# Mutating a nanobody against the alkaline shock family protein YloU

The starting design was a nanobody (VHH) modelled with its CDR3 loop lying across the Pseudonocardia alkaline shock family protein YloU, touching a helix and the edge of a strand.

Target sequence, possibly a single domain: MMRAQLDQLGRIARAVLDCPDVVSLHAGPTGRIASATATGRIVGLLFQGQCLVVGVIAERDTTNAEVTASVRRAVRPLLPGPMAVTVIVSAPRPSTAGV

Starting nanobody: EVQLVESGGGLVQAGDSLRLSCTASGRTSSIYYMAWFRQAPGKEREFVSVISWSSGSTDYADSVRGRFSISADSAKNTVYLQMNSLKPEDTAVYYCAVETKEVEASLKNKYLYSHWGQGTQVTVSS

Computed backbone of the complex, before any changes:
């Protein structure tokens, strides 16, 4: 992976995390949304073909449509050309009452 | 909003020690990680050390491992960087950084940090 592309993933992660309606990056329902960078792994971002896949957990009072729009707007300036952005919104994990 | 203030920088000779401090204020209950980065003239800002606020786990850049030690005083919302056996190559502006969201990613990546201090200069003369 070229250094410039690996820096891009870090910048994309920051842009997503800066969205007020995003709680965190998330690997998705099957755990497969993740990428390697020069400094290690980033969960919640994956380039797949000509698409960027972004996995997130949204804030409690935010709809999937709202958070998808926010994430797309945040990452669009960081992407070359008309690359598609797919946002996978996962539900927050329930309260951790177990052992 | 989190505000960060670094202190403790200065001019020292090779072999000396310095202790940097970074105090966080504002919405400090949301801090997950606090880190030190440094930037020498003409170079990119590089990772130095990080501490996890919840676990106390630490990590270091290879160039400083064994010489530098990060610690925290959570009661004062302060992290410290103890820098021993300083070398001229350690000359840089040292920045404190904070991430306020839990992330599953390498904490050495400067783009993952949401808040930064203004920096404190460390100069090590030979």
């Amino acid at each position: 992976m070229m250094r410039a592309q690996l820096d891009q993933l870090g910048r994309i992660a920051r842009a997503v995390l800066d969205c007020p309606d995003v709680v965190s990056l998330h690997a998705g329902p099957t755990g497969r949304i993740a990428s390697a960078t020069a400094t290690g792994r980033i969960v919640g971002l994956l380039f797949q073909g000509q698409c960027l896949v972004v996995g997130v957990i949204a804030e409690r009072d935010t709809t999937n449509a709202e958070v998808t729009a926010s994430v797309r707007r945040a990452v669009r300036p960081l992407l070359p050309g008309p690359m598609a952005v797919t946002v996978i919104v996962s539900a927050p994990r329930p309260s951790t009452a177990g052992v | 909003e989190v505000q960060l203030v670094e202190s403790g920088g200065g001019l020292v000779q090779a072999g000396d020690s310095l202790r940097l401090s970074c105090t966080a204020s504002g919405r400090t209950s949301s801090i997950y990680y606090m880190a030190w980065f440094r930037q020498a003239p003409g170079k990119e800002r590089e990772f130095v050390s990080v501490i996890s606020w919840s676990s106390g786990s630490t990590d270091y850049a290879d160039s400083v491992r064994g010489r530098f030690s990060i610690s925290a005083d959570s009661a004062k919302n302060t992290v410290y960087l103890q820098m021993n056996s300083l070398k001229p190559e350690d000359t840089a502006v040292y920045y404190c950084a904070v991430e306020t969201k839990e992330v599953e990613a390498s904490l050495k990546n400067k783009y993952l940090y949401s808040h930064w201090g203004q920096g404190t200069q460390v100069t090590v003369s030979s």

Residues are numbered sequentially along each chain, not by an antibody convention. All structures here were computed, and every verdict reflects a predicted interface score, not a measured affinity.

Binder residues 104 to 108 followed the target from Val43 back to Thr39, while binder Lys101 and Val103 lay against target Leu17. Binder Glu99, Tyr111 and Leu112 met the helix carrying Asp7, Gly10, Arg11 and Arg14. Each mutant was made from, and compared with, the working design, meaning the best so far.

## The strand edge and the loop leading into it

Aspartate in place of Glu104, in CDR3, ranked higher and became the working design. Both residues packed on target Val43 and paired with it through a backbone hydrogen bond, but aspartate added a salt bridge to target Arg41. The shorter side chain probably held its charge in a better position for that arginine.

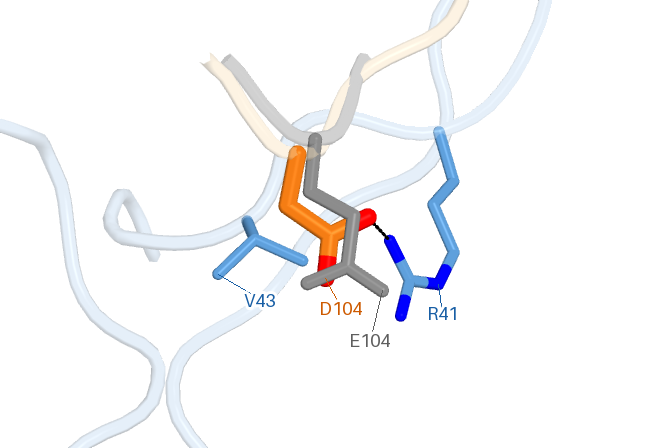
Aspartate (orange) in place of Glu104 (gray), with target Arg41 and Val43 (blue). The close-ups each come from a single predicted structure, whose polar contacts are dashed; the text goes by what most predictions agree on, which may be fewer bonds.

Tyrosine in place of Lys108, further along CDR3, was superior by the score and was carried forward. The lysine had only grazed target Thr39, whereas tyrosine packed on it and hydrogen-bonded to the backbone of Thr39 and Gly40. Binder Ser106 meanwhile left those two residues for a hydrogen bond to the Arg41 backbone. A rigid ring with a polar tip seemed to suit this exposed backbone better than a flexible lysine.

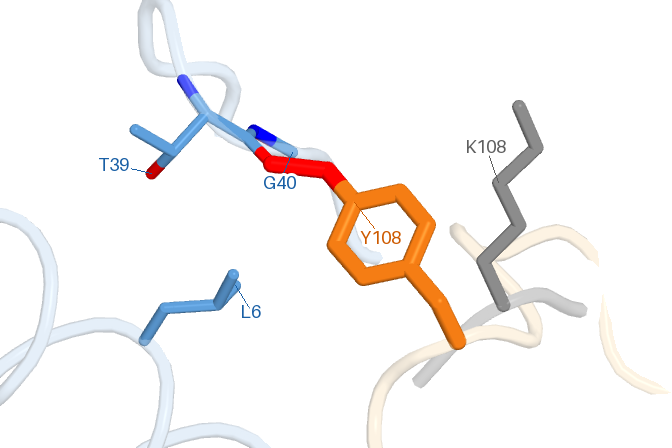
Tyrosine in place of Lys108, with target Leu6, Thr39 and Gly40.

A mutant with lysine in place of Tyr108 and aspartate in place of Ser114, both in CDR3, ranked far lower. The pose shifted, the tyrosine's hydrogen bonds vanished, and Ser106 returned to its earlier contacts. Asp114 formed a salt bridge with target Arg14 but also sat near the like charge of Asp18. Either mutation could have contributed.

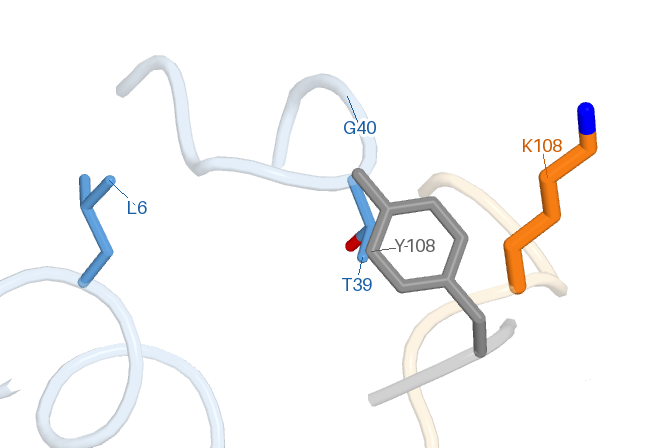
Lysine in place of Tyr108, with target Leu6, Thr39 and Gly40.

Proline in place of Tyr108 was predicted to be severely damaging. The complex could not be modelled reliably, so there were no new contacts to read. Proline lacks the tyrosine's reach and hydroxyl, and it may also have forced an unsuitable bend in the loop.

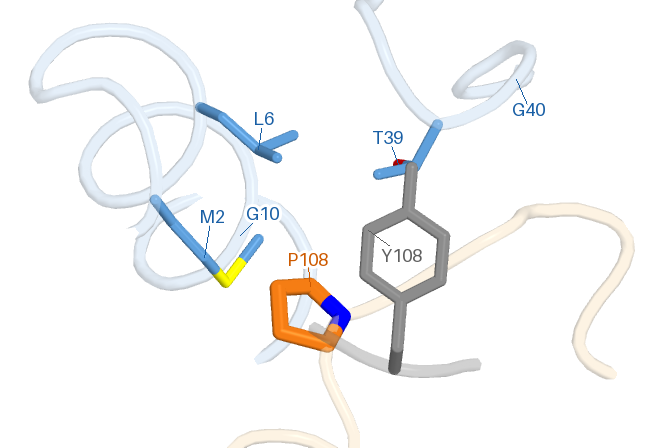
Proline in place of Tyr108, with target Met2, Leu6, Gly10, Thr39 and Gly40.

## CDR2, CDR1 and the target helix

Arginine in place of Ser52, in CDR2, was predicted to be advantageous and joined the working design. Neither residue touched the target consistently, so the contacts did not explain the gain.

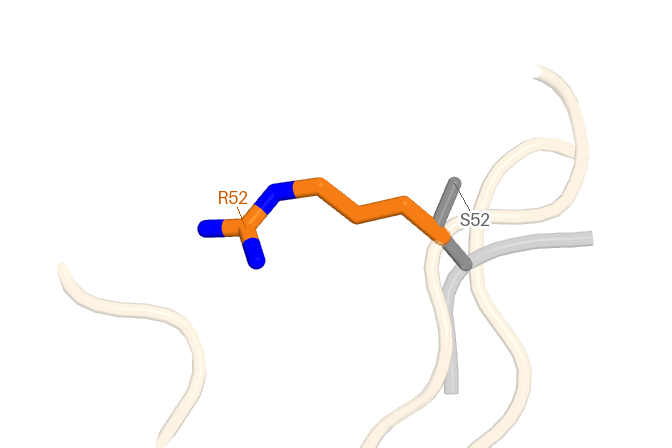
Arginine in place of Ser52, with no target residue close enough to draw.

Valine in place of Tyr33, in CDR1, together with aspartate in place of Ser114, was inferior by the score. Position 33 made no lasting target contact in either form. Where serine had brushed target Arg14, Asp114 packed on it and again approached Asp18. Charge repulsion was plausible, though this pair could not separate the two mutations.

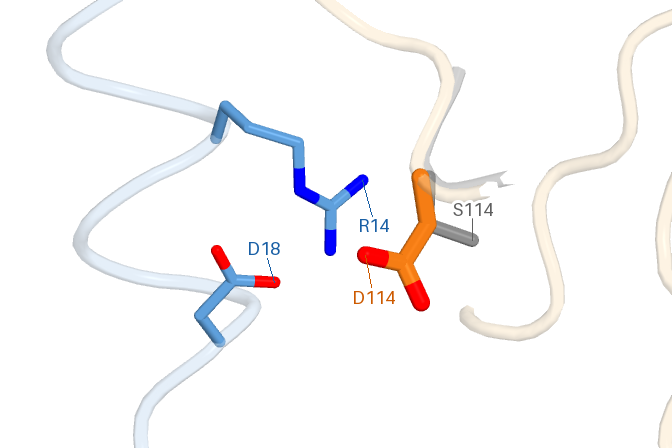
Aspartate in place of Ser114, with target Arg14 and Asp18.

With phenylalanine in place of Asp104 and leucine in place of Tyr111, both in CDR3, the design was predicted to bind much worse. Phe104 kept the Val43 contacts but gave up the Arg41 salt bridge. Leu111 still packed on target Gly10 and Arg11, but lost the tyrosine's contact with Asp7 and its hydrogen bond to Arg11. Side-chain hydrogen bonds from binder Ser106 and Tyr108 went too. Both mutations removed polar groups facing charged residues, and neither could be blamed alone.

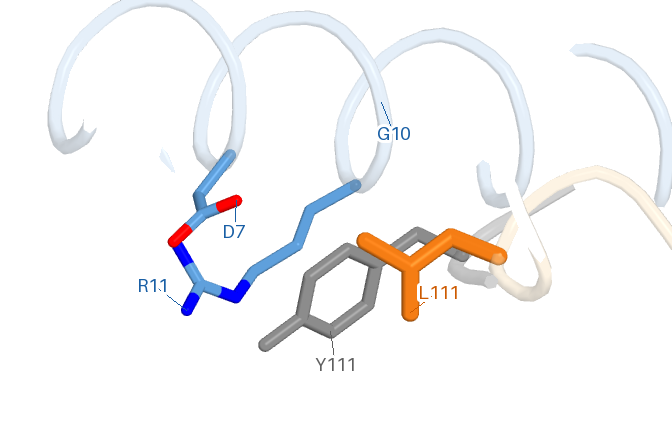
Leucine in place of Tyr111, with target Asp7, Gly10 and Arg11.

## Along CDR3, between the helix and the strand

Glutamate in place of Val103 ranked far lower, and no dependable binding arrangement emerged. The valine had rested lightly against target Leu17 and Leu25. Those leucines offer nothing to offset a charge, which may explain why such a light contact was so sensitive.

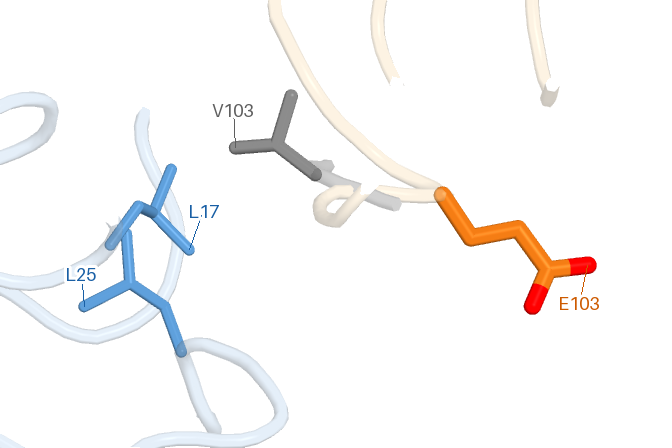
Glutamate in place of Val103, with target Leu17 and Leu25.

Serine in place of Asn109 left the score essentially level and was not kept. Asparagine had hydrogen-bonded to the backbone of target Leu6, while serine packed on Leu6 and bonded to Asp7. Binder Tyr108 lost its hydrogen bonds, but Ser106, Tyr111 and Leu112 gained contacts, so the changes apparently balanced out.

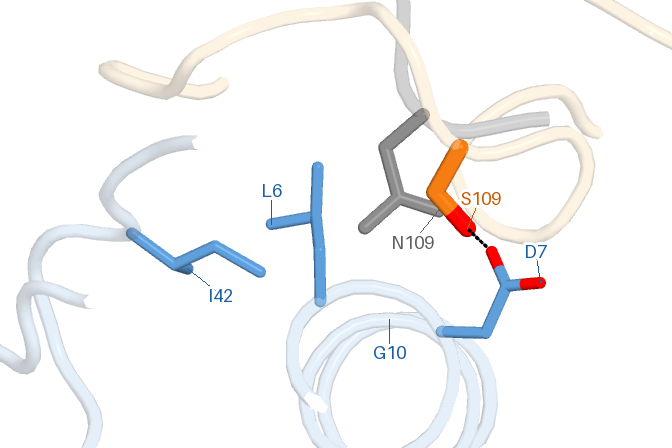
Serine in place of Asn109, with target Leu6, Asp7, Gly10 and Ile42.

Threonine in place of Ser106 was predicted to bind worse. It preserved both hydrogen bonds to the target Arg41 backbone and added packing on Gly40, while binder Tyr108 lost its bond to Gly40. In this setting, the extra methyl group may have cost more at the neighbouring tyrosine than it gained.

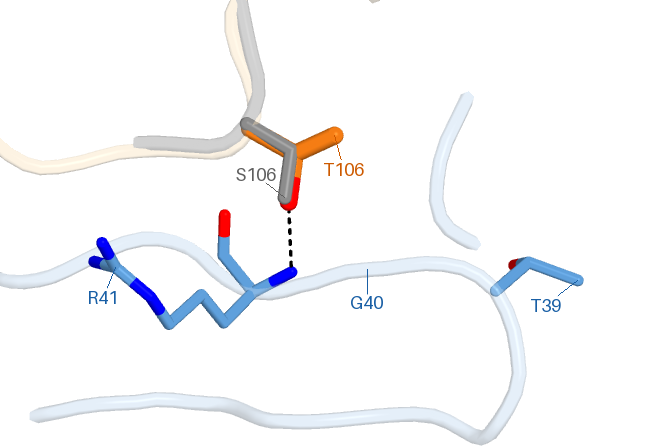
Threonine in place of Ser106, with target Thr39, Gly40 and Arg41.

Aspartate in place of Ser114, this time alone, ranked lower. Serine's slight touch on target Arg14 became packing and a salt bridge, but the carboxylate again lay near Asp18. Repulsion or the added bulk presumably outweighed the new bridge. This mutation could therefore account for some of the loss in both earlier pairs that contained it.

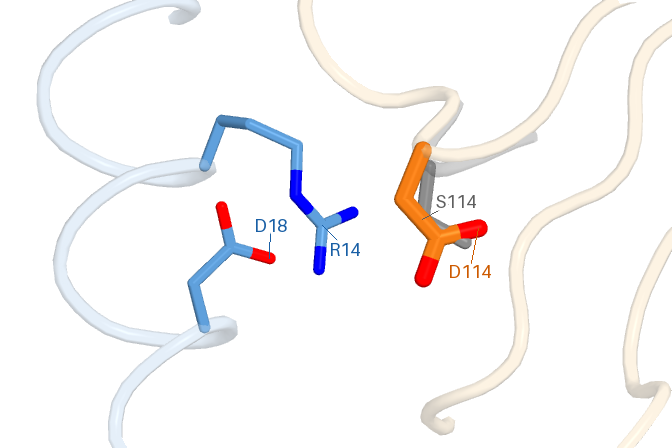
Aspartate in place of Ser114, with target Arg14 and Asp18.

Aspartate in place of Ala105 was markedly inferior by the score. Alanine had packed on target Ile42. Aspartate touched both Ile42 and Val43 and hydrogen-bonded to the Val43 backbone, but binder Asp104 lost its own backbone bond there, and Tyr108 lost its hydrogen bonds. A larger, charged group on this hydrophobic spot seemed to disrupt the strand pairing.

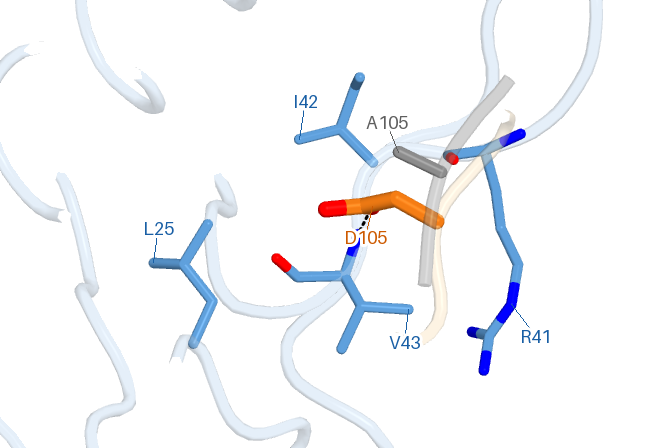
Aspartate in place of Ala105, with target Leu25, Arg41, Ile42 and Val43.

## CDR1 and the residues around Arg14

Glutamine in place of Tyr32, in CDR1, was predicted to be tolerated, with no clear gain, and was left out. Neither side chain held a contact with the target. Elsewhere, binder Ser106 picked up packing on target Gly40, and a backbone hydrogen bond to Arg14 passed from binder Leu112 to Tyr111.

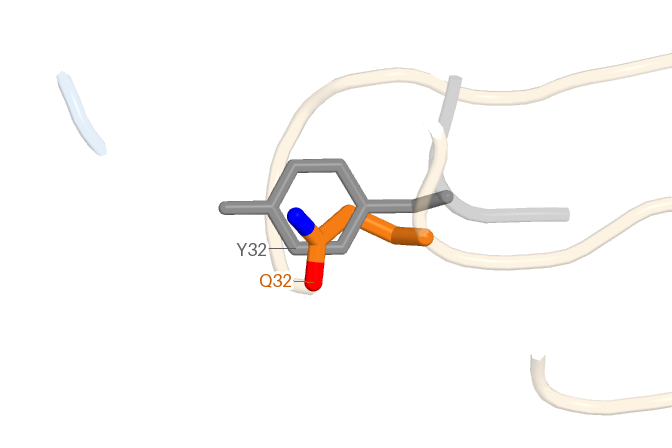
Glutamine in place of Tyr32, with no target residue close enough to draw.

Isoleucine in place of Glu99, combined with threonine in place of Ser106, ranked higher, and both CDR3 mutations entered the working design. Glu99's salt bridge to target Arg14 disappeared, and isoleucine made no regular target contact, although binder Ser114 now packed on Arg14. Thr106 behaved as before, and Tyr108 lost its Thr39 packing and its bond to Gly40. Since threonine alone had ranked lower, the benefit probably came from Ile99 or from the combination. The contacts did not show why.

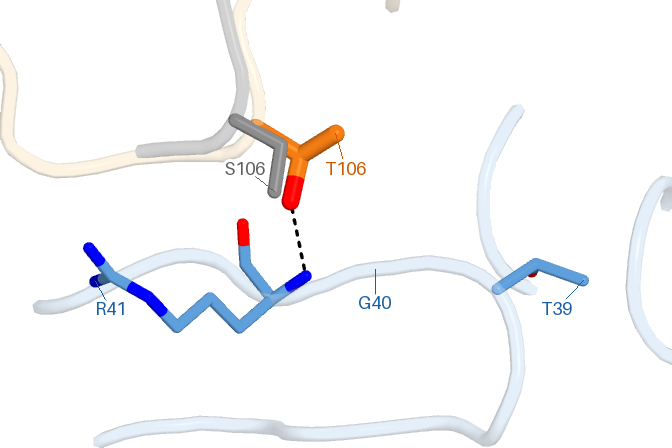
Threonine in place of Ser106, with target Thr39, Gly40 and Arg41.

Aspartate in place of Tyr111 was predicted to be damaging. It still packed on target Gly10 and Arg11, and gained a salt bridge to Arg11 and a backbone hydrogen bond to Arg14. However, the Asp7 contact was lost, along with contacts from binder Asn109, Leu112 and Ser114. Like leucine earlier, aspartate covered less of the helix, suggesting that the ring's breadth mattered.

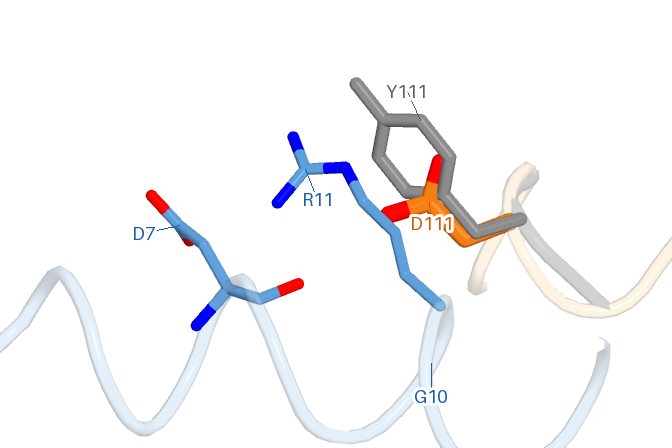
Aspartate in place of Tyr111, with target Asp7, Gly10 and Arg11.

## The strand edge and the surface around Leu17

Asparagine in place of Val103 plus aspartate in place of Thr106 ranked much lower. Position 103 traded packing on target Leu17 for a glancing touch on Ser24. Asp106 left the Arg41 backbone and bonded to Thr39 and Gly40 instead. Binder Asp104 lost its backbone bond to Val43, Ala105 its packing on Ile42, and Tyr108 its bond to Thr39. The strand pairing had come apart, though either mutation might have caused it.

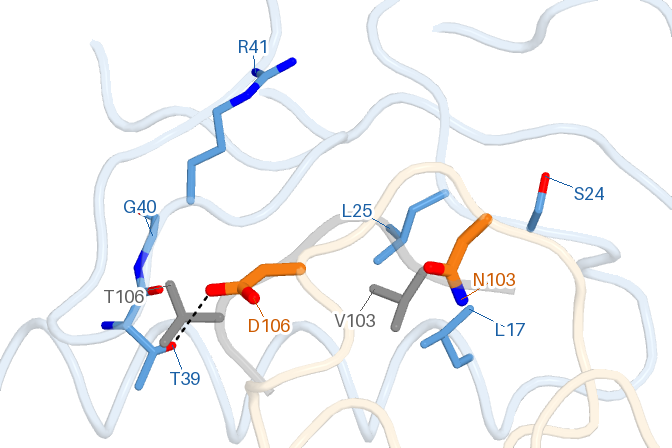
Asparagine in place of Val103 and aspartate in place of Thr106, with target Leu17, Ser24, Leu25, Thr39, Gly40 and Arg41.

Glutamate in place of Thr106 ranked about the same and was not adopted. It lost threonine's side-chain hydrogen bond, but packed on target Gly40 and Arg41 and kept the backbone pairing with Arg41. Binder Tyr108 gained packing on target Leu6, while binder Lys110 came near the like charge of Arg3. An acid was evidently acceptable here with the backbone pairing intact.

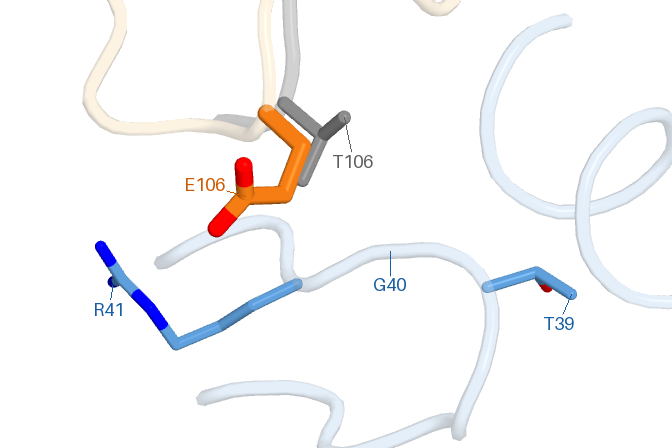
Glutamate in place of Thr106, with target Thr39, Gly40 and Arg41.

With tyrosine in place of Ser114, the mutant was inferior by the score. Serine had packed on target Arg14 only, and tyrosine extended that to Asp18. Both an acid and a neutral ring had now ranked lower here, suggesting that larger side chains reaching toward Asp18 were unwelcome.

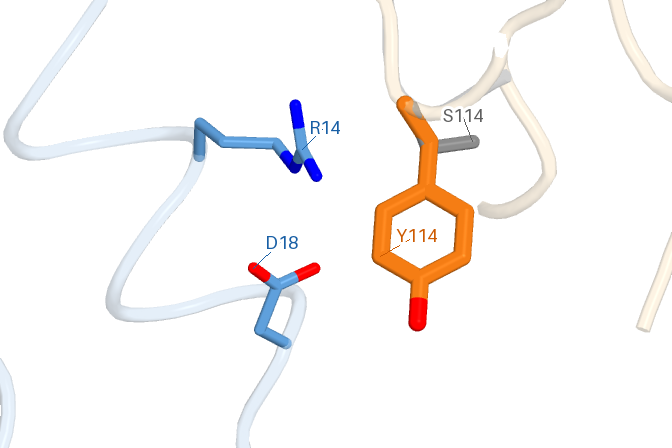
Tyrosine in place of Ser114, with target Arg14 and Asp18.

Methionine in place of Lys101, in CDR3, was predicted to bind far worse. It retained the packing on target Leu17 but lost the hydrogen bonds to the backbone of Leu17, Cys19 and Val22, and binder Ser114 came off Arg14. Methionine has a similar shape without the amino group, so lysine's charged tip, held among backbone carbonyls at the end of the helix, was probably a key anchor.

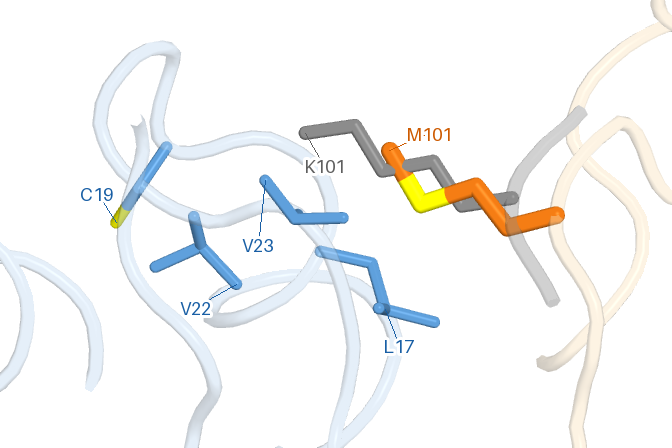
Methionine in place of Lys101, with target Leu17, Cys19, Val22 and Val23.

## The resulting design and what YloU wants

The best design carried Arg52, Ile99, Asp104, Thr106 and Tyr108. It ranked far higher than the start and had a confidently predicted interface. Framework Glu44, initially near target Asp7, now formed a salt bridge with Arg3.

Its sequence: EVQLVESGGGLVQAGDSLRLSCTASGRTSSIYYMAWFRQAPGKEREFVSVIRWSSGSTDYADSVRGRFSISADSAKNTVYLQMNSLKPEDTAVYYCAVITKEVDATLYNKYLYSHWGQGTQVTVSS

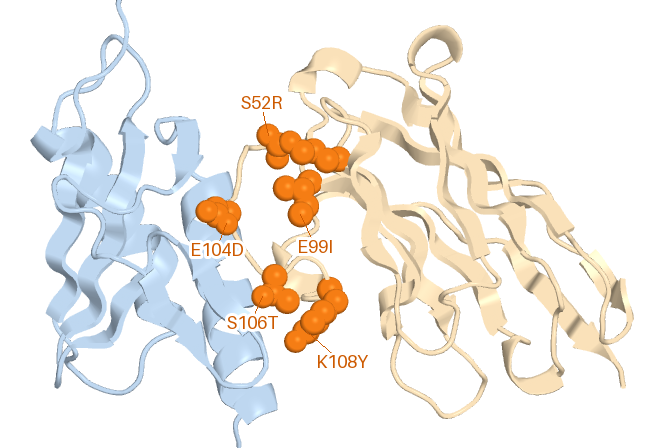
The final complex, with the target pale blue, the binder pale orange and the mutated side chains as orange spheres.

The predictions favored a binder anchored by lysine at 101, bonded to the target backbone at Leu17, Cys19 and Val22, with a hydrophobic residue at 103 against Leu17. Along the strand, they favored intact backbone pairing with Arg41 and Val43, a short acid at 104 for Arg41, and a small nonpolar residue at 105 over Ile42. Tyrosine suited both 108, beside Thr39, and 111, across the helix. Position 114 did best as serine, while 106 and 109 allowed some variation. Arg52 and Ile99 accompanied gains that their contacts did not explain.

The predictions argued against acids at 103, 105, 111 and 114, proline at 108, bulk near Asp18, and losing the amino group at 101. A salt bridge was no guarantee of improvement: those added at 111 and 114 came with lower ranks, and the one at 99 proved dispensable.